The target is a pyrimidine/purine nucleoside phosphorylase from Massilia.

Target sequence: MGNSQFDHVSVTKKANIYFDGKCISHNLVFPDQTRKTLGVIMPGTLTFGTDTPEVMEIVQGKCRARIGPDGEWKTYEGGQQFRVPGQSSFEIEVSEPVHYVCHFSNQ

Starting nanobody, numbered sequentially along the chain: QVQLVETGGGLVQAGGSLRLSCAASGRSLSSFIMAWFRQAPGTEREFVALIGRYGLANYADSVKGRFVISRDNDKNMAYLQMNSLKSEDTAIYYCGAYRVDGGTYVFSPNYNYYWGQGTQVTVSS

Folding the sequences together gives this model.
């Protein structure tokens, strides 16, 4: 849902830094106490585990991703998103730097 | 605040098997993802296997089909069954615990794991 900015959010100043800097994100907390992360993934192939369900919204960039080690690869660009179930994982192959929002389901 | 102790390492011939155990104390493992990493001399610690809180396992390509990770939360234990061992599996094996309360986690040794002291596995020809 293509709003270019979030308003009235709290942002944790310390970034999450993964994979030696290939993935960097910040935690956001909204007034209703929901949380998201806002981040960037540089070119490369990374694997993430998911404890709870999430949606990866691709704001800009180009990547392909698959759910689990046996999933089919699908291509995503800005304006697209993919859902990852909880108790799962996804692999993301980034060809152009990806700007993303990670949306977490209610626990 | 969780302490981890690995046991079960030792010398084994190529093609053999070992079962590593990781005993946890201080906290219940139910809120932790458990993992095994290994480190050979002159290398960095590398991912071997990871098991989520409810049993979903992930493996490095080099060990798929040979190693099985498991956990027993009632006994506060994690395990690594290593079969068809090769000389390239020789390393110090570390049990790791990563606390989760939802969200995303990574398969990297440098991000918020509690670590045990390690147990040596040596595979001879």
């Amino acid at each position: 849902m293509g709003n270019s900015q979030f308003d009235h959010v709290s942002v944790t100043k310390k970034a999450n830094i993964y994979f030696d800097g290939k993935c960097i994100s910040h935690n956001l907390v909204f007034p209703d106490q929901t949380r998201k992360t806002l981040g960037v993934i540089m070119p490369g192939t990374l694997t993430f585990g998911t404890d709870t369900p999430e949606v990866m919204e691709i704001v800009q960039g180009k990547c392909r991703a698959r759910i689990g080690p046996d999933g089919e690869w699908k291509t995503y660009e800005g304006g697209q998103q993919f859902r990852v179930p909880g108790q799962s994982s996804f692999e993301i192959e980034v060809s152009e730097p990806v700007h993303y929002v990670c949306h977490f389901s209610n626990q | 605040q969780v302490q981890l102790v690995e046991t079960g390492g030792g010398l084994v011939q190529a093609g053999g098997s070992l079962r590593l155990s990781c005993a946890a104390s201080g906290r219940s493992l139910s809120s932790f993802i458990m993992a095994w990493f290994r480190q050979a001399p002159g290398t960095e610690r590398e991912f071997v296997a990871l098991i989520g809180r409810y049993g979903l396992a992930n493996y490095a390509d080099s060990v798929k089909g040979r190693f099985v990770i498991s956990r027993d939360n009632d006994k506060n234990m994690a395990y690594l069954q290593m079969n068809s061992l090769k000389s390239e599996d020789t390393a110090i094996y570390y049990c790791g615990a990563y606390r989760v309360d939802g969200g995303t986690y990574v398969f990297s040794p440098n991000y918020n794991y509690y670590w045990g002291q390690g147990t040596q596995v040596t595979v001879s020809s």

Every structure and every effect on binding described here comes from computation, not from experiment.

The first candidate makes two replacements in the binder's CDR3 loop, V106F and F107H. Val106 rests against target Tyr18, Phe19 and Phe48, while Phe107 lies on target Thr47 and Gly49. Predicted binding is weaker, so the starting nanobody remains the working design. No reliable binding geometry emerges, but a phenyl ring may crowd the three target aromatics, and histidine may be too polar for its site.

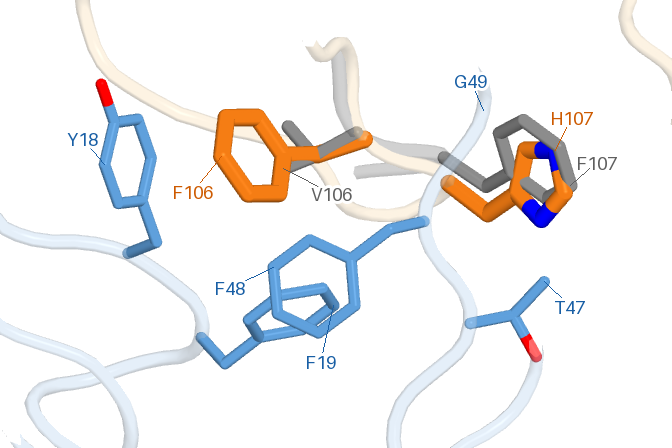
V106F and F107H, with old side chains in gray, new ones in orange, and target Tyr18, Phe19, Thr47, Phe48 and Gly49 in blue. Throughout, dashed lines are the polar contacts of just the one model drawn; only those that persist from model to model count as bonds in the text.

Next come Y105W and F107W. Binder Tyr105 makes a backbone-to-backbone hydrogen bond with target Gly49 and lies along Gly49, Thr50 and Asp51, on the strand that the binder's Phe107 also touches. The candidate ranks lower. Its placement is uncertain, though two bulky indole rings may be hard to fit along one strand.

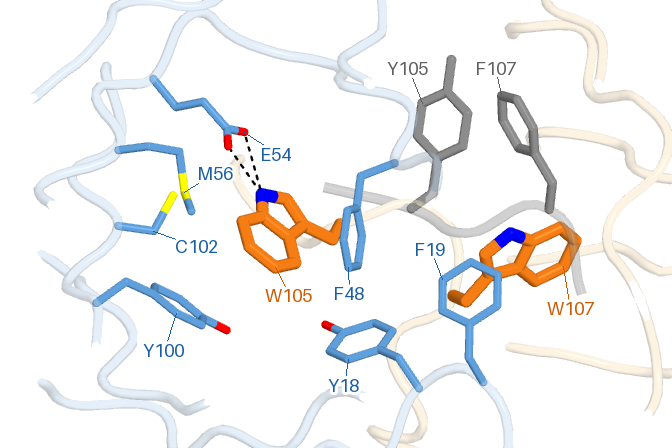
Y105W and F107W, with target Tyr18, Phe19, Phe48 and Glu54.

G102M and T104A alter the preceding stretch of CDR3. The Gly102 backbone hydrogen-bonds to target Asp51, and Thr104 touches target Phe48 while hydrogen-bonding to Glu54. The pair is computed to be unfavorable. The new contacts cannot be assigned, but alanine lacks threonine's hydroxyl, and methionine may restrict a turn that glycine makes easily.

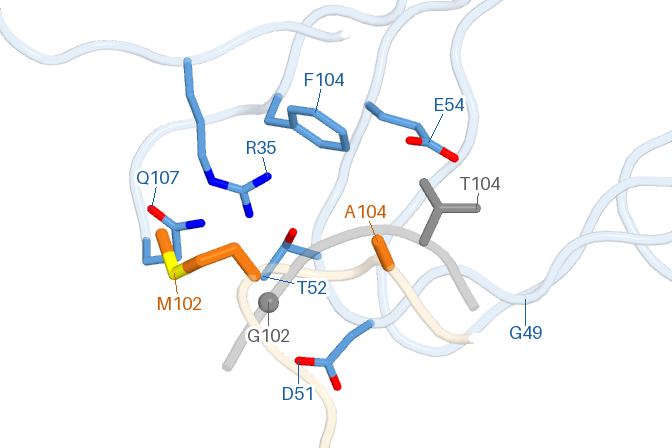
G102M and T104A laid onto the working design's pose, near target Asp51, Thr52 and Glu54.

Y54V and Y105I exchange two binder tyrosines for branched aliphatic residues. Tyr54, in CDR2, leans on target Gln87, and Tyr105 covers target Gly49 through Asp51. This candidate ranks worse and has no dependable modelled position. Losing the broad surface of either ring could be responsible.

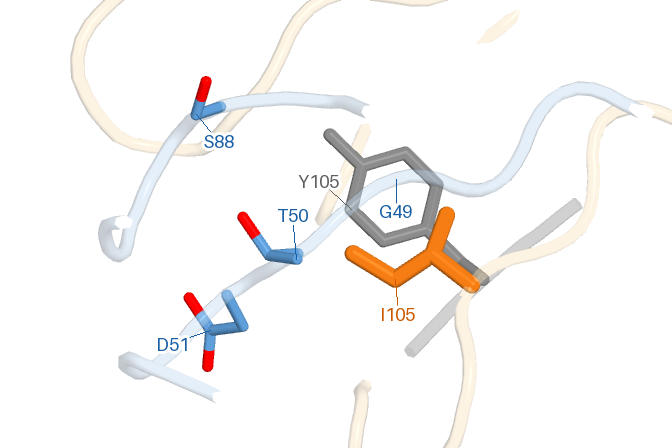
Y105I beside target Gly49, Thr50, Asp51 and Ser88.

Another candidate combines Y54R, G102N and N112D. Tyr54 contacts target Gln87 and Gly102 bonds to target Asp51, whereas Asn112 in CDR3 has no steady partner. Predicted binding is much weaker. With three changes and no trustworthy structure, the loss cannot be traced to any one of them.

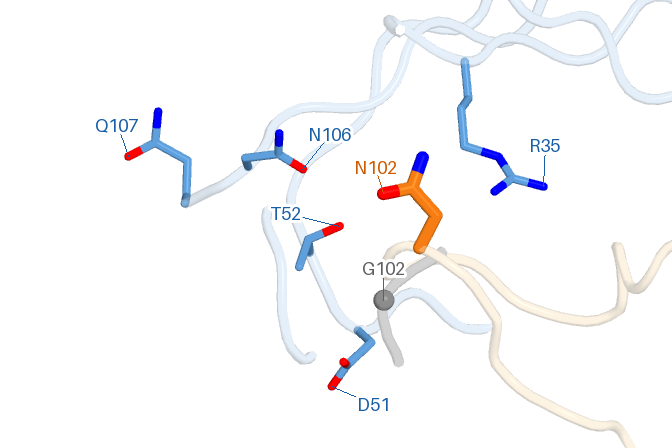
G102N with target Arg35, Asp51 and Thr52.

L56K and D101N follow. Leu56 in CDR2 sits against target Ser88, and Asp101 in CDR3 makes no lasting contact. The candidate ranks higher and becomes the working design. Lys56 now lies against target Gln87, Asn101 just grazes target Asp51, and binder Tyr54 gains a backbone hydrogen bond to Gln87. The benefit may come from a better seated CDR2, from removing a negative charge near the acidic Asp51, or from both.

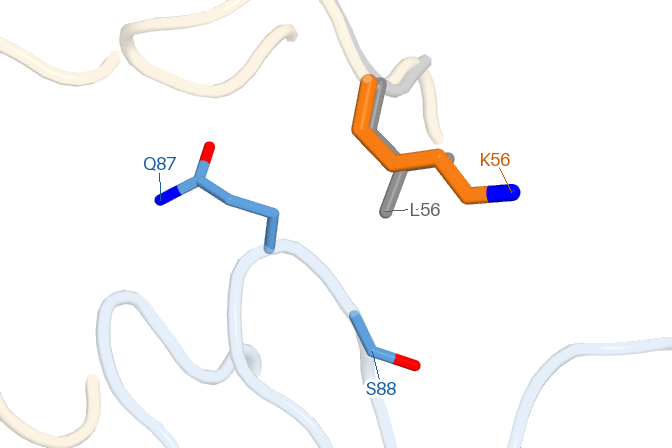
L56K beside target Gln87 and Ser88.

On this background, G102N is paired with P109Y. Gly102 still bonds through its backbone to target Asp51, while Pro109, further along CDR3, has no consistent contact. The result is computed to be strongly unfavorable, and the binding geometry is unresolved. Glycine and proline both shape a backbone in distinctive ways, so either replacement might distort the loop.

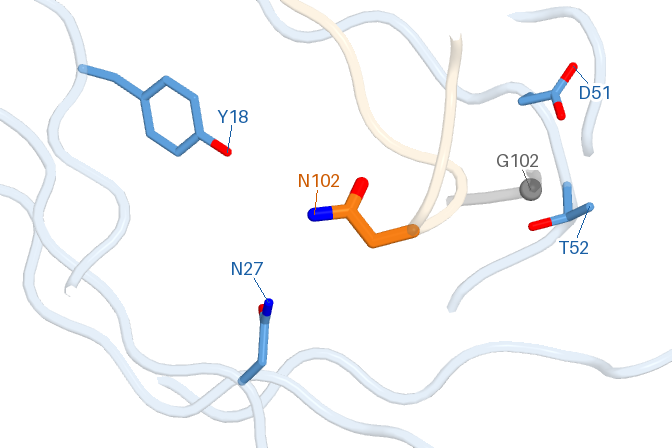
G102N laid onto the working design's pose, with target Tyr18, Asn27, Asp51 and Thr52.

T104L and Y111M remove two hydroxyl groups from CDR3. Thr104 touches target Phe48 and bonds to Glu54. In the working design, Tyr111 meets target Tyr18 and Phe19 and hydrogen-bonds to the backbone of Phe19 and Asp20. The candidate ranks worse. Leu104 reaches target Phe48, Phe90 and Cys102, but Met111 keeps only Tyr18. Backbone hydrogen bonds also disappear between binder Tyr54 and target Gln87, and between binder Gly102 and Gly103 and target Asp51. The added nonpolar contact apparently does not repay these losses.

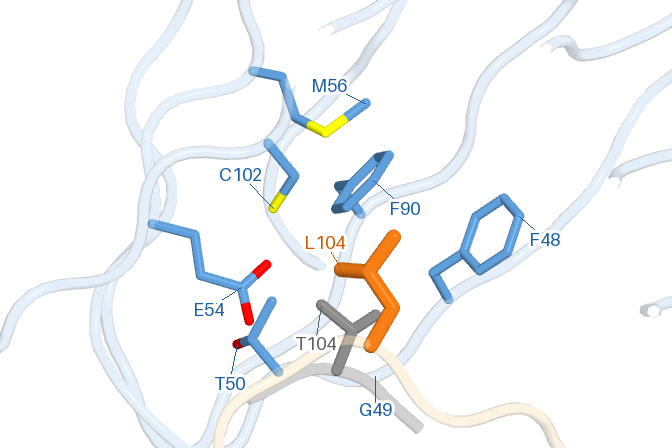
T104L among target Phe48, Glu54, Phe90 and Cys102.

G102K and Y105N change the binder glycine bonded to target Asp51 and the tyrosine lying along target Gly49 through Asp51. Predicted binding is far weaker, with no clear arrangement of the complex. Lysine near an aspartate looks attractive, but any charge benefit may be outweighed by losing glycine's flexibility or tyrosine's ring.

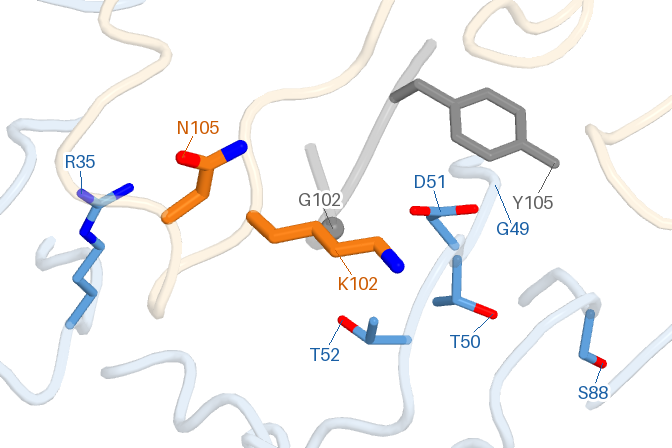
Y105N and G102K laid onto the working design's pose, near target Gly49, Thr50, Asp51 and Thr52.

The next pair is G103E and Y111F. Binder Gly103 makes backbone hydrogen bonds with target Asp51 and Thr52, and Tyr111 engages target Tyr18, Phe19 and Asp20. This candidate ranks lower. Glu103 only brushes several target residues, including the acidic Asp51 and Glu54, and Phe111 retains Tyr18 alone. Binder Gly102 gains a backbone bond to target Thr52, while Lys56 leaves target Gln87. A carboxylate probably fits poorly beside two acids, although its effect is not isolated.

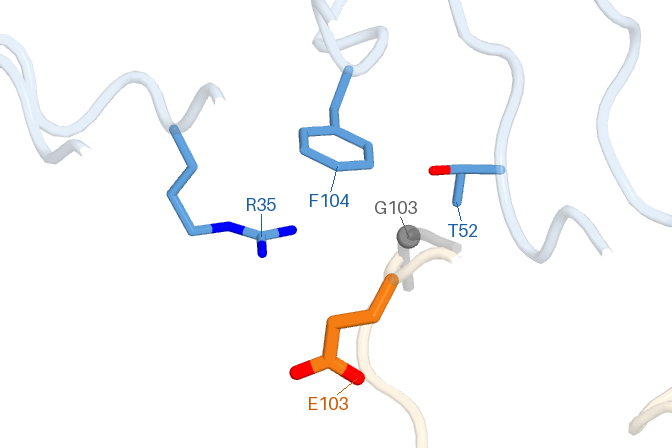
G103E with target Arg35, Thr52 and Phe104.

Y54R, G102N and F107I are tried together. In the working design, Tyr54 touches and hydrogen-bonds to target Gln87, Gly102 bonds to target Asp51, and Phe107 rests on target Gly49. The combination is computed to be unfavorable. The complex is too uncertain to explain why, and a result for the group says little about each member.

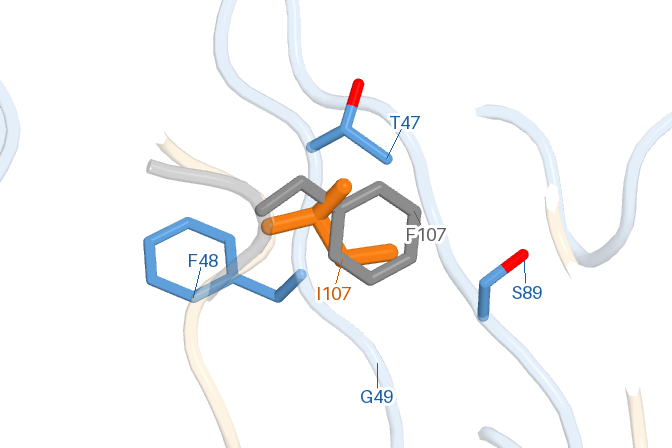
F107I beside target Thr47, Phe48, Gly49 and Ser89.

G52L, R53L and Y54R rewrite three consecutive CDR2 residues. Gly52 skims target Gln87, Arg53 forms a salt bridge with target Asp51, and Tyr54 holds Gln87. The candidate ranks far worse and finds no convincing position. Leucine cannot keep the salt bridge, a plausible cost alongside any disturbance around Gln87.

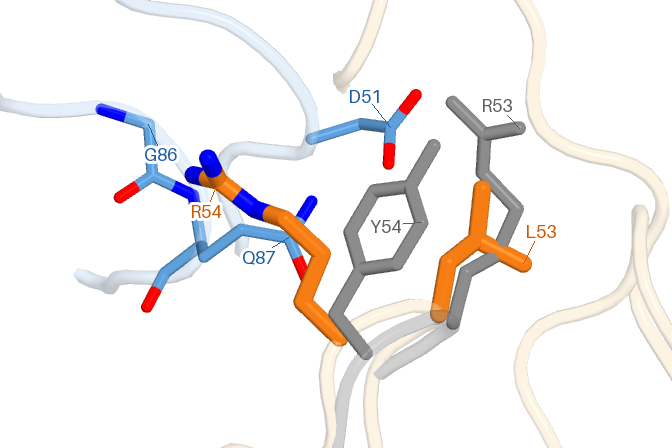
Y54R and R53L laid onto the working design's pose, with target Asp51, Gly86 and Gln87.

Back in CDR3, a candidate carries G102L, V106S and F107V. The old residues contact, respectively, target Asp51, the aromatic cluster of Tyr18, Phe19 and Phe48, and Gly49. Predicted binding is weaker. Leu102 settles against target Arg35 and Phe104, Ser106 scarcely reaches target Phe19 and Thr47, and Val107 meets Thr47. Binder Asn101 gains hydrogen bonds to target Asn16 and Asn27, but binder Tyr54 and Gly103 lose their backbone bonds to target Gln87 and Thr52. The loop seems to shift, and polar serine is probably a poor match for the aromatic cluster.

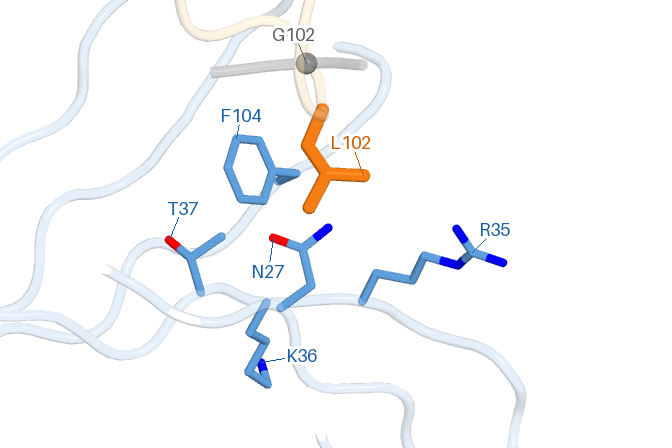
G102L with the old binder laid onto the new pose, near target Asn27, Arg35 and Phe104.

V106A, F107I and N112D make up the next candidate. Val106 touches target Tyr18, Phe19 and Phe48, Phe107 touches only target Gly49, and Asn112 has no stable contact. Predicted binding is much stronger, and all three replacements enter the working design. Ile107 makes a backbone-to-backbone hydrogen bond with target Thr47 and lies along Thr47, Phe48 and Gly49. Ala106 keeps target Tyr18 and Phe19, while Asp112 remains without a partner.

Beta-branched isoleucine favors an extended backbone, and a small neighbor may let it draw close enough to pair with the target strand. The gain comes even though binder Tyr111 loses its two hydrogen bonds and Tyr105 its contact with target Asp51. F107I and N112D each appeared earlier in losing candidates, both times with Y54R and G102N, so a replacement can deserve another test in different company.

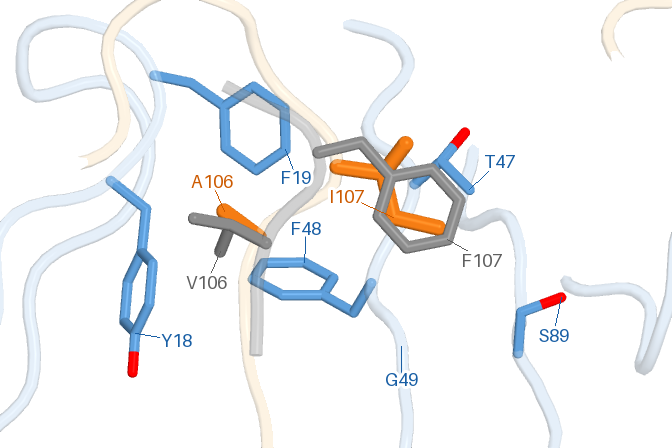
F107I and V106A with target Tyr18, Phe19, Thr47, Phe48 and Gly49.

G52S and N58H return to CDR2, where Gly52 lightly touches target Gln87 and Asn58 hydrogen-bonds to target Ser89. The pair is computed to be favorable and is carried forward. Ser52 both presses against Gln87 and hydrogen-bonds to it, and His58 rests on target Ser88, although binder Arg53 loses a backbone bond to Gln87. Serine plausibly fills a small gap with a partner for the glutamine, but histidine may share the credit.

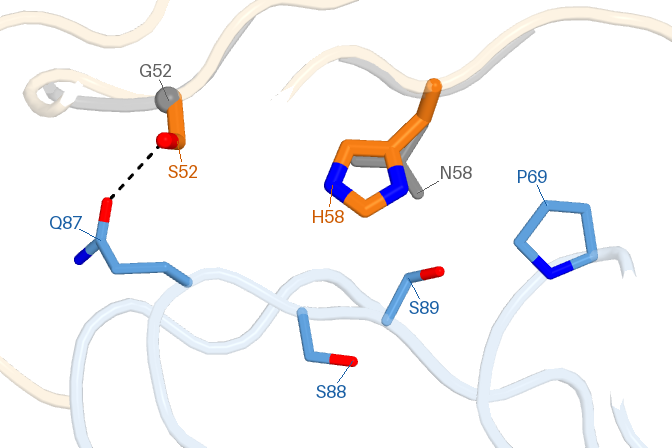
N58H and G52S with target Pro69, Gln87, Ser88 and Ser89.

G103H, A106I and S108N enlarge three CDR3 residues. Gly103 bonds through its backbone to target Asp51 and Thr52, Ala106 meets target Tyr18 and Phe19, and Ser108 also touches Phe19. The candidate ranks far lower. No reliable structure is available, but crowding is a reasonable guess where small residues sit so close to the target.

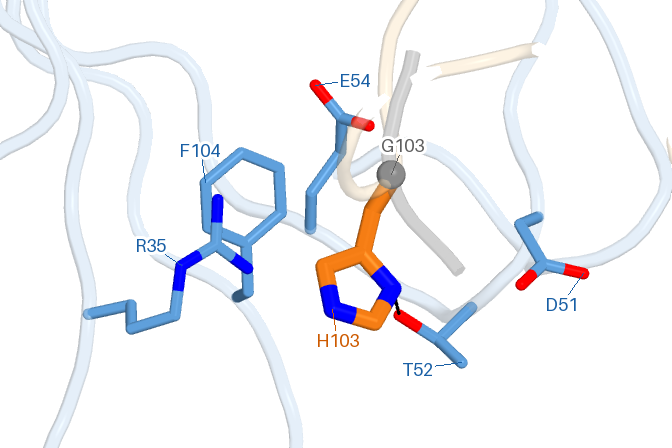
G103H among target Arg35, Asp51, Thr52, Glu54 and Phe104.

Y54R is then combined with P109Y. Tyr54 contacts target Gln87 and bonds to it through the backbone, while Pro109 has no regular partner. Predicted binding is weaker. Arg54 still touches Gln87 but lacks the hydrogen bond, and Tyr109 finds no steady contact. Binder Asp112 gains a salt bridge with target Lys14, and Tyr105 regains target Asp51. However, binder Ser52 and His58 lose their packing, and Asn110 loses a hydrogen bond to target Asp20. A loosened CDR2 may cost more than the new contacts return.

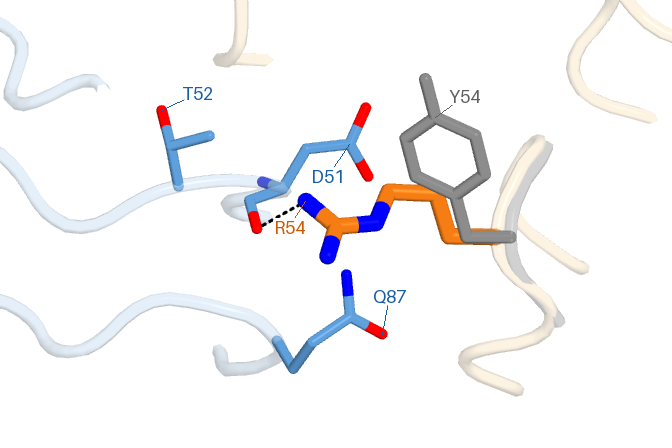
Y54R with the old binder laid onto the new pose, near target Asp51, Thr52 and Gln87.

The best design overall carries G52S, L56K, N58H, D101N, V106A, F107I and N112D. It ranks far better than the starting nanobody, and its interface is predicted with confidence.

Final sequence: QVQLVETGGGLVQAGGSLRLSCAASGRSLSSFIMAWFRQAPGTEREFVALISRYGKAHYADSVKGRFVISRDNDKNMAYLQMNSLKSEDTAIYYCGAYRVNGGTYAISPNYDYYWGQGTQVTVSS

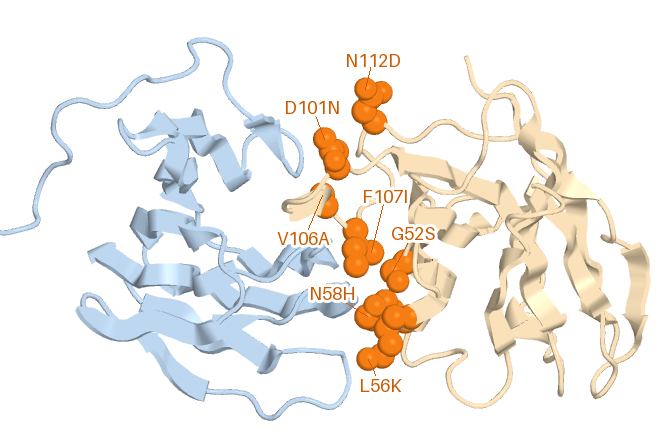
The final complex, with the target in pale blue, the binder in pale orange and the side chains that differ from the start as orange spheres.

The predictions favor a binder whose CDR3 backbone pairs with the target from Thr47 to Asp51, through binder Gly103, Tyr105 and Ile107. The preferred loop has glycines at 102 and 103, threonine at 104 to reach target Glu54, and tyrosine at 105. It follows these with a small nonpolar alanine at 106 and isoleucine at 107. Binder Ala106, Ser108 and Tyr111 cover target Tyr18 and Phe19, while Asn110 bonds to target Asp20.

In CDR2, the predictions favor Arg53 for its salt bridge with target Asp51. Small polar Ser52, aromatic Tyr54 and long Lys56 surround target Gln87, and His58 lies on target Ser88. Framework Lys64 adds a salt bridge with target Asp70.

They disfavor side chains at binder positions 102 and 103, bulky or polar residues at 106, histidine or tryptophan at 107, and the replacement of Arg53, Tyr54, Thr104, Tyr105 or Tyr111. Because every candidate changes several residues, these preferences are firmer for the combinations than for any single position.